Q: The target is ferredoxin, from bacteria.
Target sequence: MRVTVDFDRCASSGTCVQLVPDVFEIRDDGYLYLLNEEPDDARWDDLQEAADSCPTEAISISDG
Starting VH and VL sequences: VH: QVQLVESGGGLVKPGGSLRLSCVSSGFDFGDYLMSWVRQAPGGGLEWVANILGLGTLTYYVDSVKGRFTSSRDNTKNSLFLQLNSLRAEDTGIYYCTRLDQYYDNWGQGTLVTVSS VL: DVVLTQSPLSLPVILGQPASISCRSSQSVLNKYGETRLNWFQQRPGQSPRRLIYKVSNRDSGVPERFSGSGSGTDFTLEISRVEAEDVGIYYCMQKFEGPLTFGQGTKVEIK
Every structure and binding effect discussed here is computed; nothing has been measured. Residues are numbered sequentially along each chain. The first candidate pairs VH Y102K, in CDR-H3, with VL R37F, in CDR-L1. How does it fare?

A: It is predicted to be badly damaging, so the starting design stays the incumbent. VH Y102 only grazes the target's D8, while VL R37 lies against the target's Y31. With both swaps, the model finds no reliable placement for either new side chain. Losing arginine's positive charge beside an acidic target may contribute, but the pair can't be separated.

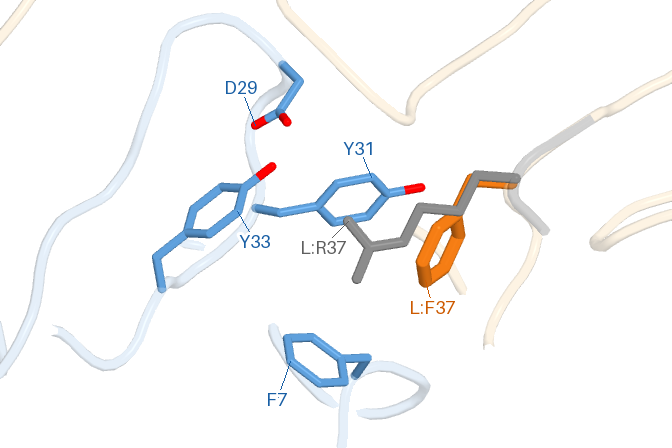
VL R37F, with the old side chain in gray, the new one in orange, and the target's F7, D29, Y31 and Y33 in blue. These views use one predicted model apiece and draw its polar contacts as dashes; only those that persist from model to model count as bonds in the text.

Q: VH L99W is a single swap in CDR-H3, from a mid-sized aliphatic side chain to a large aromatic one. What is the effect?

A: Predicted binding is stronger, and W99 joins the incumbent. L99 has no lasting contact with the target. W99 lies against the target's A11, D29, G30 and Y31, and its neighbors gain too: VH Q101 hydrogen-bonds to Y31, and VH Y102 now rests on D8. The likely reason is size: tryptophan offers a broad aromatic surface where leucine falls short.

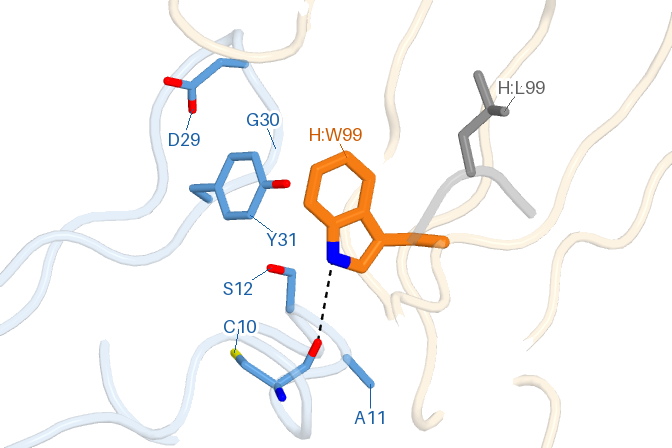
VH L99W beside the target's C10, A11, S12, D29, G30 and Y31.

Q: Two neighbors in CDR-H3 change together: VH Q101N, which shortens a polar side chain, and VH Y102L, which replaces an aromatic with an aliphatic one. Does the incumbent change?

A: Yes, the pair brings a predicted gain and is carried forward. Q101 touches the target's D8 and Y31 and hydrogen-bonds to Y31; N101 hydrogen-bonds to both. L102 keeps Y102's contacts with D8 and R9, though W99 gives up A11. The extra polar bond may help, but neither swap is tested alone.

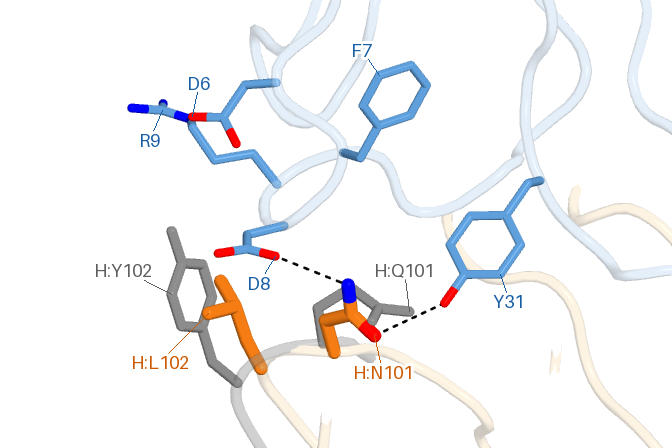
VH Q101N and Y102L near the target's D6, F7, D8, R9 and Y31.

Q: Now VH N101Q restores the longer amide, alongside VL L101F in CDR-L3. What do the predictions say?

A: A large predicted loss; the incumbent keeps N101 and L101. Q101 still bonds to the target's Y31 but loses its bond to D8. VL F101 keeps L101's contact with D29 and adds Y31. Elsewhere, VH Y59 leaves I26, VL Y33 leaves the target's Y33, and VL G99 loses its backbone bond to D28. The bulkier phenylalanine may disturb this side, though the longer amide could equally be at fault.

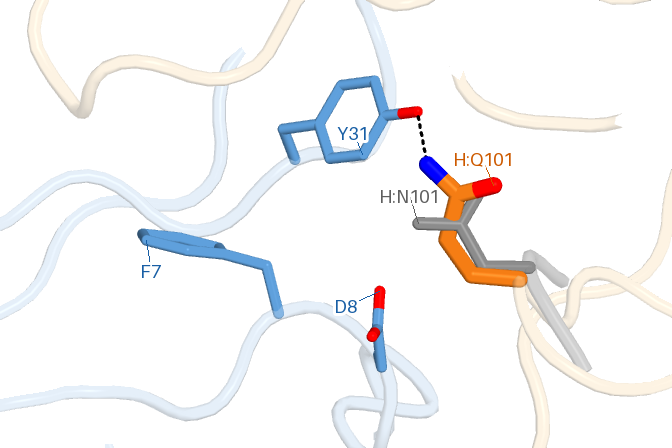
VH N101Q with the target's F7, D8 and Y31.

Q: In CDR-L1, VL Y33M and VL E35F come as a pair. E35 carries a negative charge; does removing it pay off?

A: Not in this pair, which is predicted to impair binding severely and is dropped. VL Y33 lies on the target's F7 and Y33 and bonds through its side chain to the backbone of L34. E35 touches F7, despite sitting near the like-charged D8. Neither replacement holds a lasting contact. Methionine cannot replace tyrosine's side-chain hydrogen bond, which may be part of the cost.

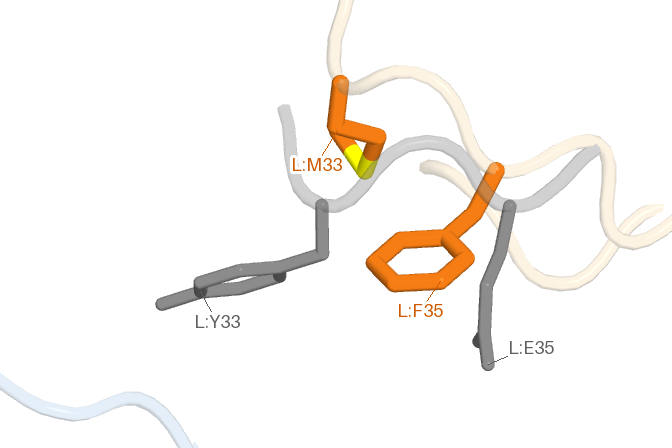
VL Y33M and E35F, with the old binder laid onto the new pose; no target residue is close enough to be drawn.

Q: On the heavy chain, VH D31K reverses a charge in CDR-H1 and VH L54F enlarges a side chain in CDR-H2. Is that tolerated?

A: No, predicted binding is far weaker, and the incumbent stands. Yet the contacts barely show why. K31 still rests on the target's P55, as D31 does. F54 keeps L54's backbone pairing with S13 and its contacts with G14 and T15, and even adds Q18. The one visible loss is next door, where VH G53 drops its backbone bond with S12.

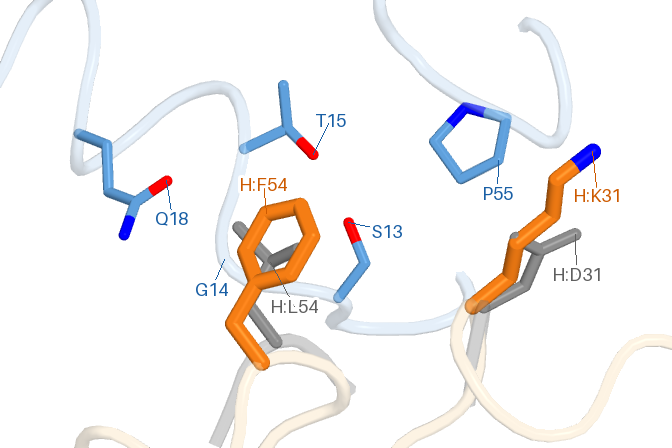
VH L54F and D31K near the target's S13, G14, T15, Q18 and P55.

Q: VH N101R puts a long, positive side chain in CDR-H3, and VL P100Y adds an aromatic in CDR-L3. What follows?

A: A steep predicted loss, so neither is kept. N101 bonds to the target's D8 and Y31, while VL P100 merely brushes D28. The model places neither new residue reliably. Arginine's charge might seem to suit D8, but its greater size may not fit where the short asparagine does.

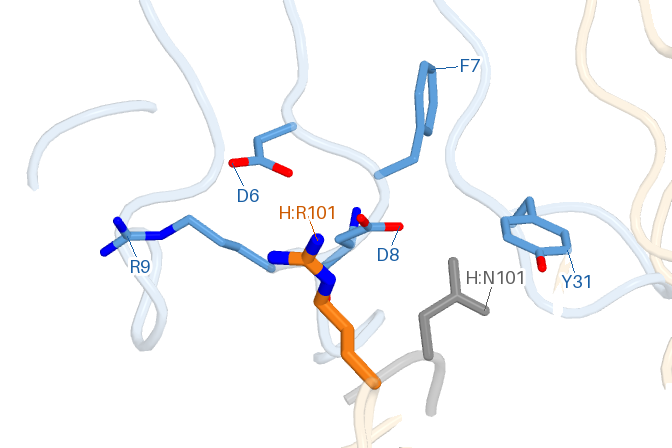
VH N101R laid onto the earlier design's pose, with the target's D6, F7, D8, R9 and Y31.

Q: Here VH L33A trims a side chain in CDR-H1, and VL R37F returns with a different partner. Is the outcome any different?

A: Again the candidate is predicted to be strongly damaging, and the incumbent holds. VH L33 pairs backbone to backbone with the target's A11 and covers S12 and G30; VL R37 rests on Y31. Neither replacement has a dependable modelled position. Alanine offers less surface to S12 and G30, a plausible cost, but R37F may account for much of the loss.

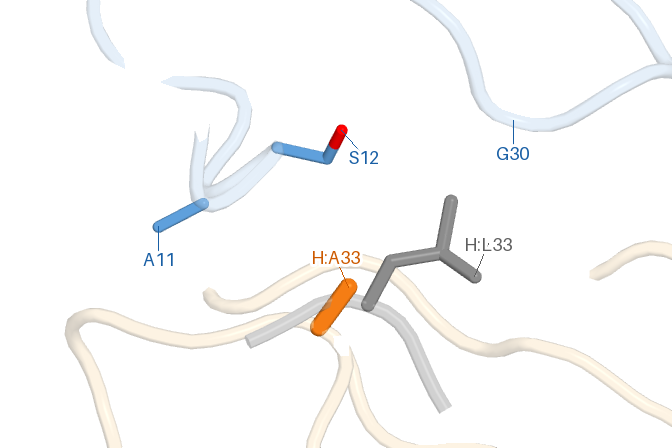
VH L33A beside the target's A11, S12 and G30.

Q: What if VL R37 becomes polar but uncharged, as R37N, together with VL G99H in CDR-L3?

A: That too carries a large predicted loss, and the candidate is set aside. R37 sits on the target's Y31, and G99 makes a backbone bond to D28; once swapped, neither position is modelled with confidence. Asparagine, like phenylalanine, lacks arginine's positive charge, so the charge may matter here. Histidine's added bulk at G99 is an equally open explanation.

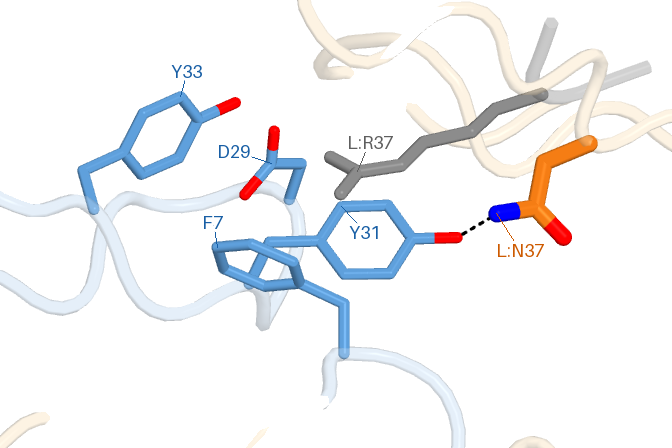
VL R37N near the target's F7, D29, Y31 and Y33.

Q: VH D100G removes a negative charge from CDR-H3, while VL K32E introduces one in CDR-L1. Where does that leave the incumbent?

A: Updated: predicted binding is stronger, and both swaps are retained. D100 skims the target's D8, C10 and A11, and G100 has no firm contact. VL K32 is only marginally close to the target's Y33 and L34, whereas E32 lies against Y33. VH L52 also picks up G14. Taking a negative charge away from D8 may ease repulsion, but the two effects are not separated.

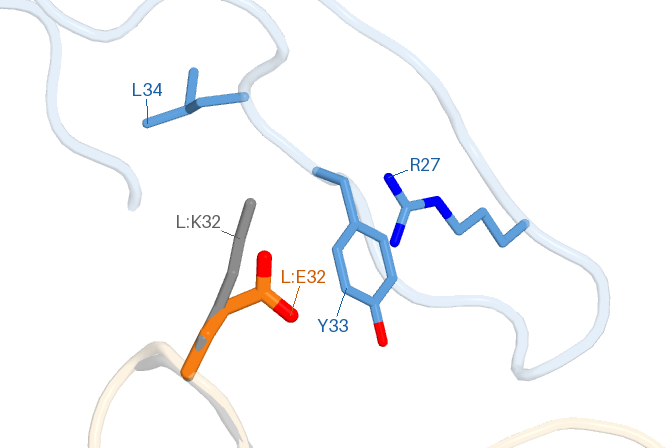
VL K32E near the target's R27, Y33 and L34.

Q: The candidate with VH L52T, in CDR-H2, and VL L101P, in CDR-L3, makes one side chain smaller and more polar and the other more rigid. How does it do?

A: It is predicted to improve binding and becomes the incumbent. The swapped positions keep their contacts: T52 with the target's G14 and I26, P101 with D29. Around them, VH L57 reaches V17 and N101 settles on Y31, but W99 no longer lies on D29, L102 leaves R9, G99 loses its bond to D28, and VL E32 comes near the like-charged E37. This mixed picture does not clearly explain the gain.

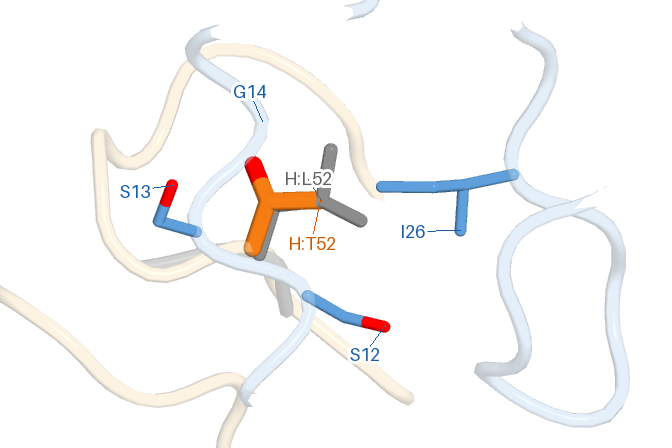
VH L52T with the target's S12, S13, G14 and I26.

Q: Two earlier residues come back at once: VH W99L and VL P101L. Does the incumbent survive?

A: It does, because predicted binding is weaker with this pair. W99 hydrogen-bonds through its side chain to the backbone of the target's D29 and covers G30 and Y31; L99 has no stable contact. VL L101 still touches D29. Losing the aromatic surface is the likelier cause, in keeping with the lone L99W swap.

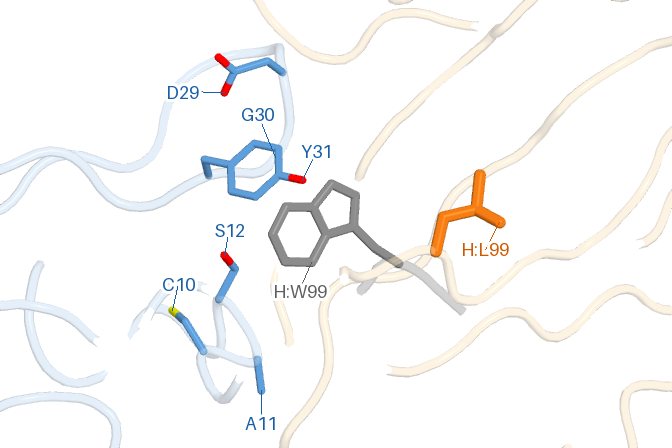
VH W99L near the target's C10, A11, S12, D29, G30 and Y31.

Q: VH G53R puts a large positive side chain in CDR-H2, and VL E98K reverses a charge in CDR-L3. What is predicted?

A: A severe loss, leaving the incumbent unchanged. G53 pairs backbone to backbone with the target's S12 and S13. VL E98 forms a salt bridge with R27, bonds to D28, D29 and Y33, and rests on Y33. Neither new residue can be placed with confidence. Lysine would face R27 with a like charge, a probable problem, though arginine's bulk at G53 may also hurt.

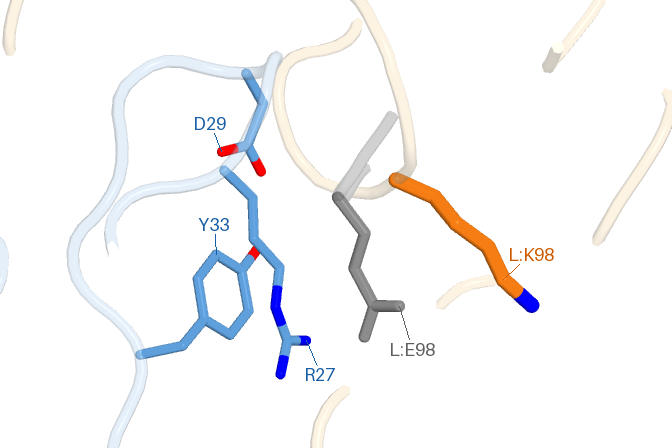
VL E98K laid onto the earlier design's pose, with the target's R27, D29 and Y33.

Q: A gentler change at the same VL position, E98N, arrives with VL P100L. Is neutral better tolerated?

A: Hardly: the pair is still predicted to be very damaging and is not adopted. N98 keeps only a backbone bond to the target's D29, losing the salt bridge with R27 and the contacts with D28 and Y33. L100 just skims D28, where P100 sits firmly. The missing negative charge is a likely part of the cost, but P100L is not ruled out.

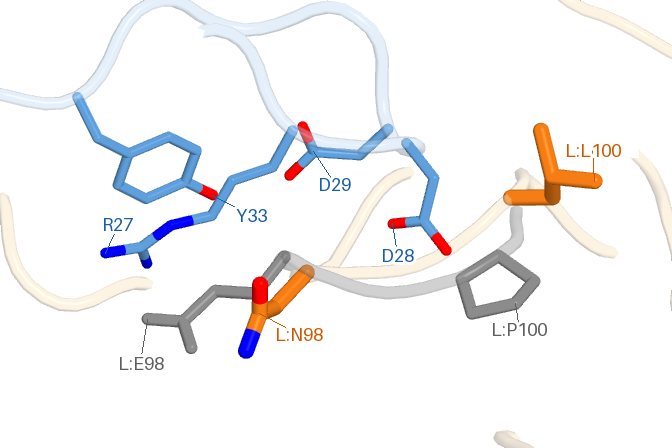
VL E98N and P100L near the target's R27, D28, D29 and Y33.

Q: VH L33P places a proline in CDR-H1, and VL P101L accompanies it. What becomes of predicted binding?

A: It drops sharply, and the incumbent remains. P33 touches the target's A11 and S12 but loses L33's backbone pairing with A11 and its contact with G30. Proline's restricted backbone may explain that. VH N50 also loses its bond to the backbone of D28. VL L101 keeps D29, and a new salt bridge between VL R37 and D29 does not rescue the candidate.

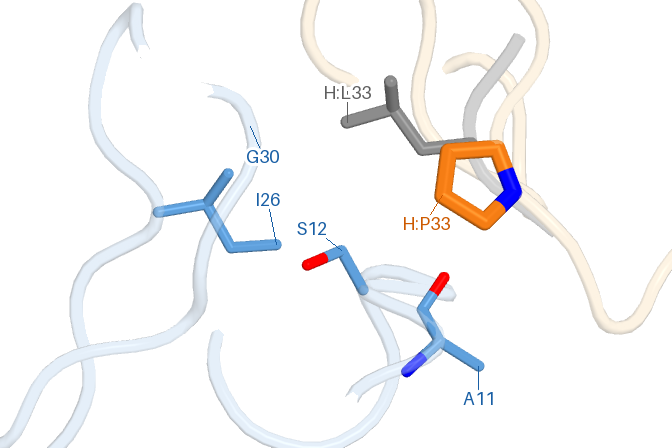
VH L33P beside the target's A11, S12, I26 and G30.

Q: VH G53D stands alone, adding a small, charged side chain to CDR-H2. Is it harmless?

A: No, there is a predicted loss, and G53 stays. D53 gains side-chain bonds to the target's S13 and to the backbone of G14. In exchange, the backbone pairing of G53 with S12 and S13 disappears, as does that of VH L54 with S13. The new polar bonds apparently do not repay the lost backbone ones.

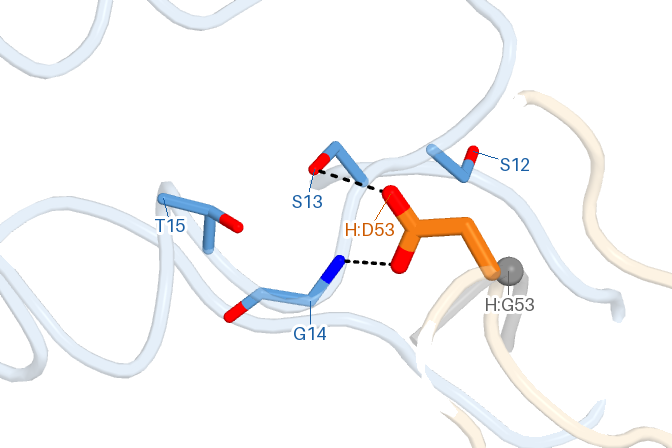
VH G53D near the target's S12, S13, G14 and T15.

Q: And VH T52F, in CDR-H2, combined with VH Y103F, in CDR-H3?

A: The pair is predicted to impair binding heavily, so T52 and Y103 stay. F52 still touches the target's G14 and I26, but G53 loses its backbone bond with S12, and L57 leaves V17. Position 103 has no lasting contact either way. Phenylalanine's bulk may crowd the loop at 52.

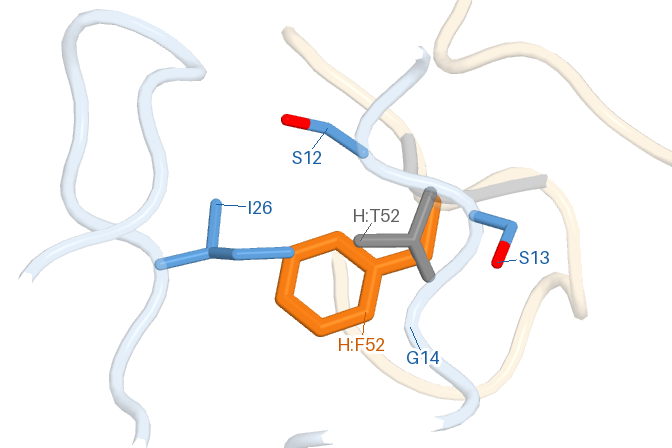
VH T52F with the target's S12, S13, G14 and I26.

Q: Which design is best overall?

A: The incumbent formed with VH L52T and VL L101P, which shows a large predicted gain over the start.
Best VH and VL sequences: VH: QVQLVESGGGLVKPGGSLRLSCVSSGFDFGDYLMSWVRQAPGGGLEWVANITGLGTLTYYVDSVKGRFTSSRDNTKNSLFLQLNSLRAEDTGIYYCTRWGNLYDNWGQGTLVTVSS VL: DVVLTQSPLSLPVILGQPASISCRSSQSVLNEYGETRLNWFQQRPGQSPRRLIYKVSNRDSGVPERFSGSGSGTDFTLEISRVEAEDVGIYYCMQKFEGPPTFGQGTKVEIK

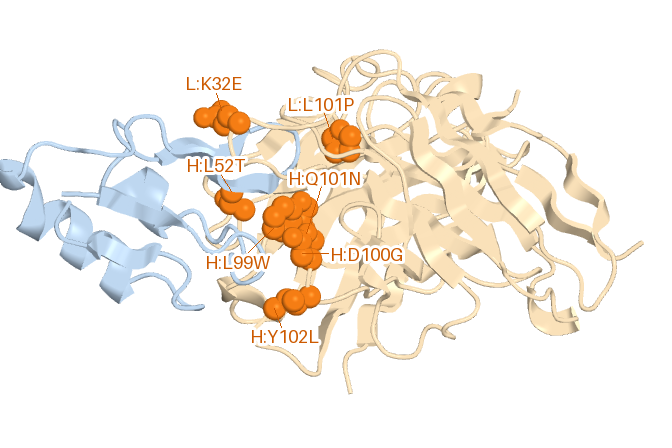
The whole final complex, with the target in pale blue, the binder in pale orange, and side chains that differ from the start as orange spheres.

Q: What does this target want from a binder?

A: The predictions most clearly favor a large aromatic at VH 99, against the target's D29, G30 and Y31, and glycine at VH 53, where backbone pairing with S12 and S13 matters more than an added side chain. Other lessons rest on paired swaps. At VH 101, a short amide reaching D8 and Y31 looks better than a longer amide or arginine. At VH 52, small threonine fares well and phenylalanine poorly. VH L33 is best left alone, since both alanine and proline accompany large losses.

On the light chain, the predictions favor a positive charge at 37, near Y31, and a negative one at 98, facing R27. Y33 and E35 also look worth keeping together, even with E35 close to D8. Proline at 101 appears in the best design, but its own share is unknown. What to avoid, then, is bulk in the CDR-H2 loop, lost backbone pairing, and lost or reversed charge at VL 37 and 98.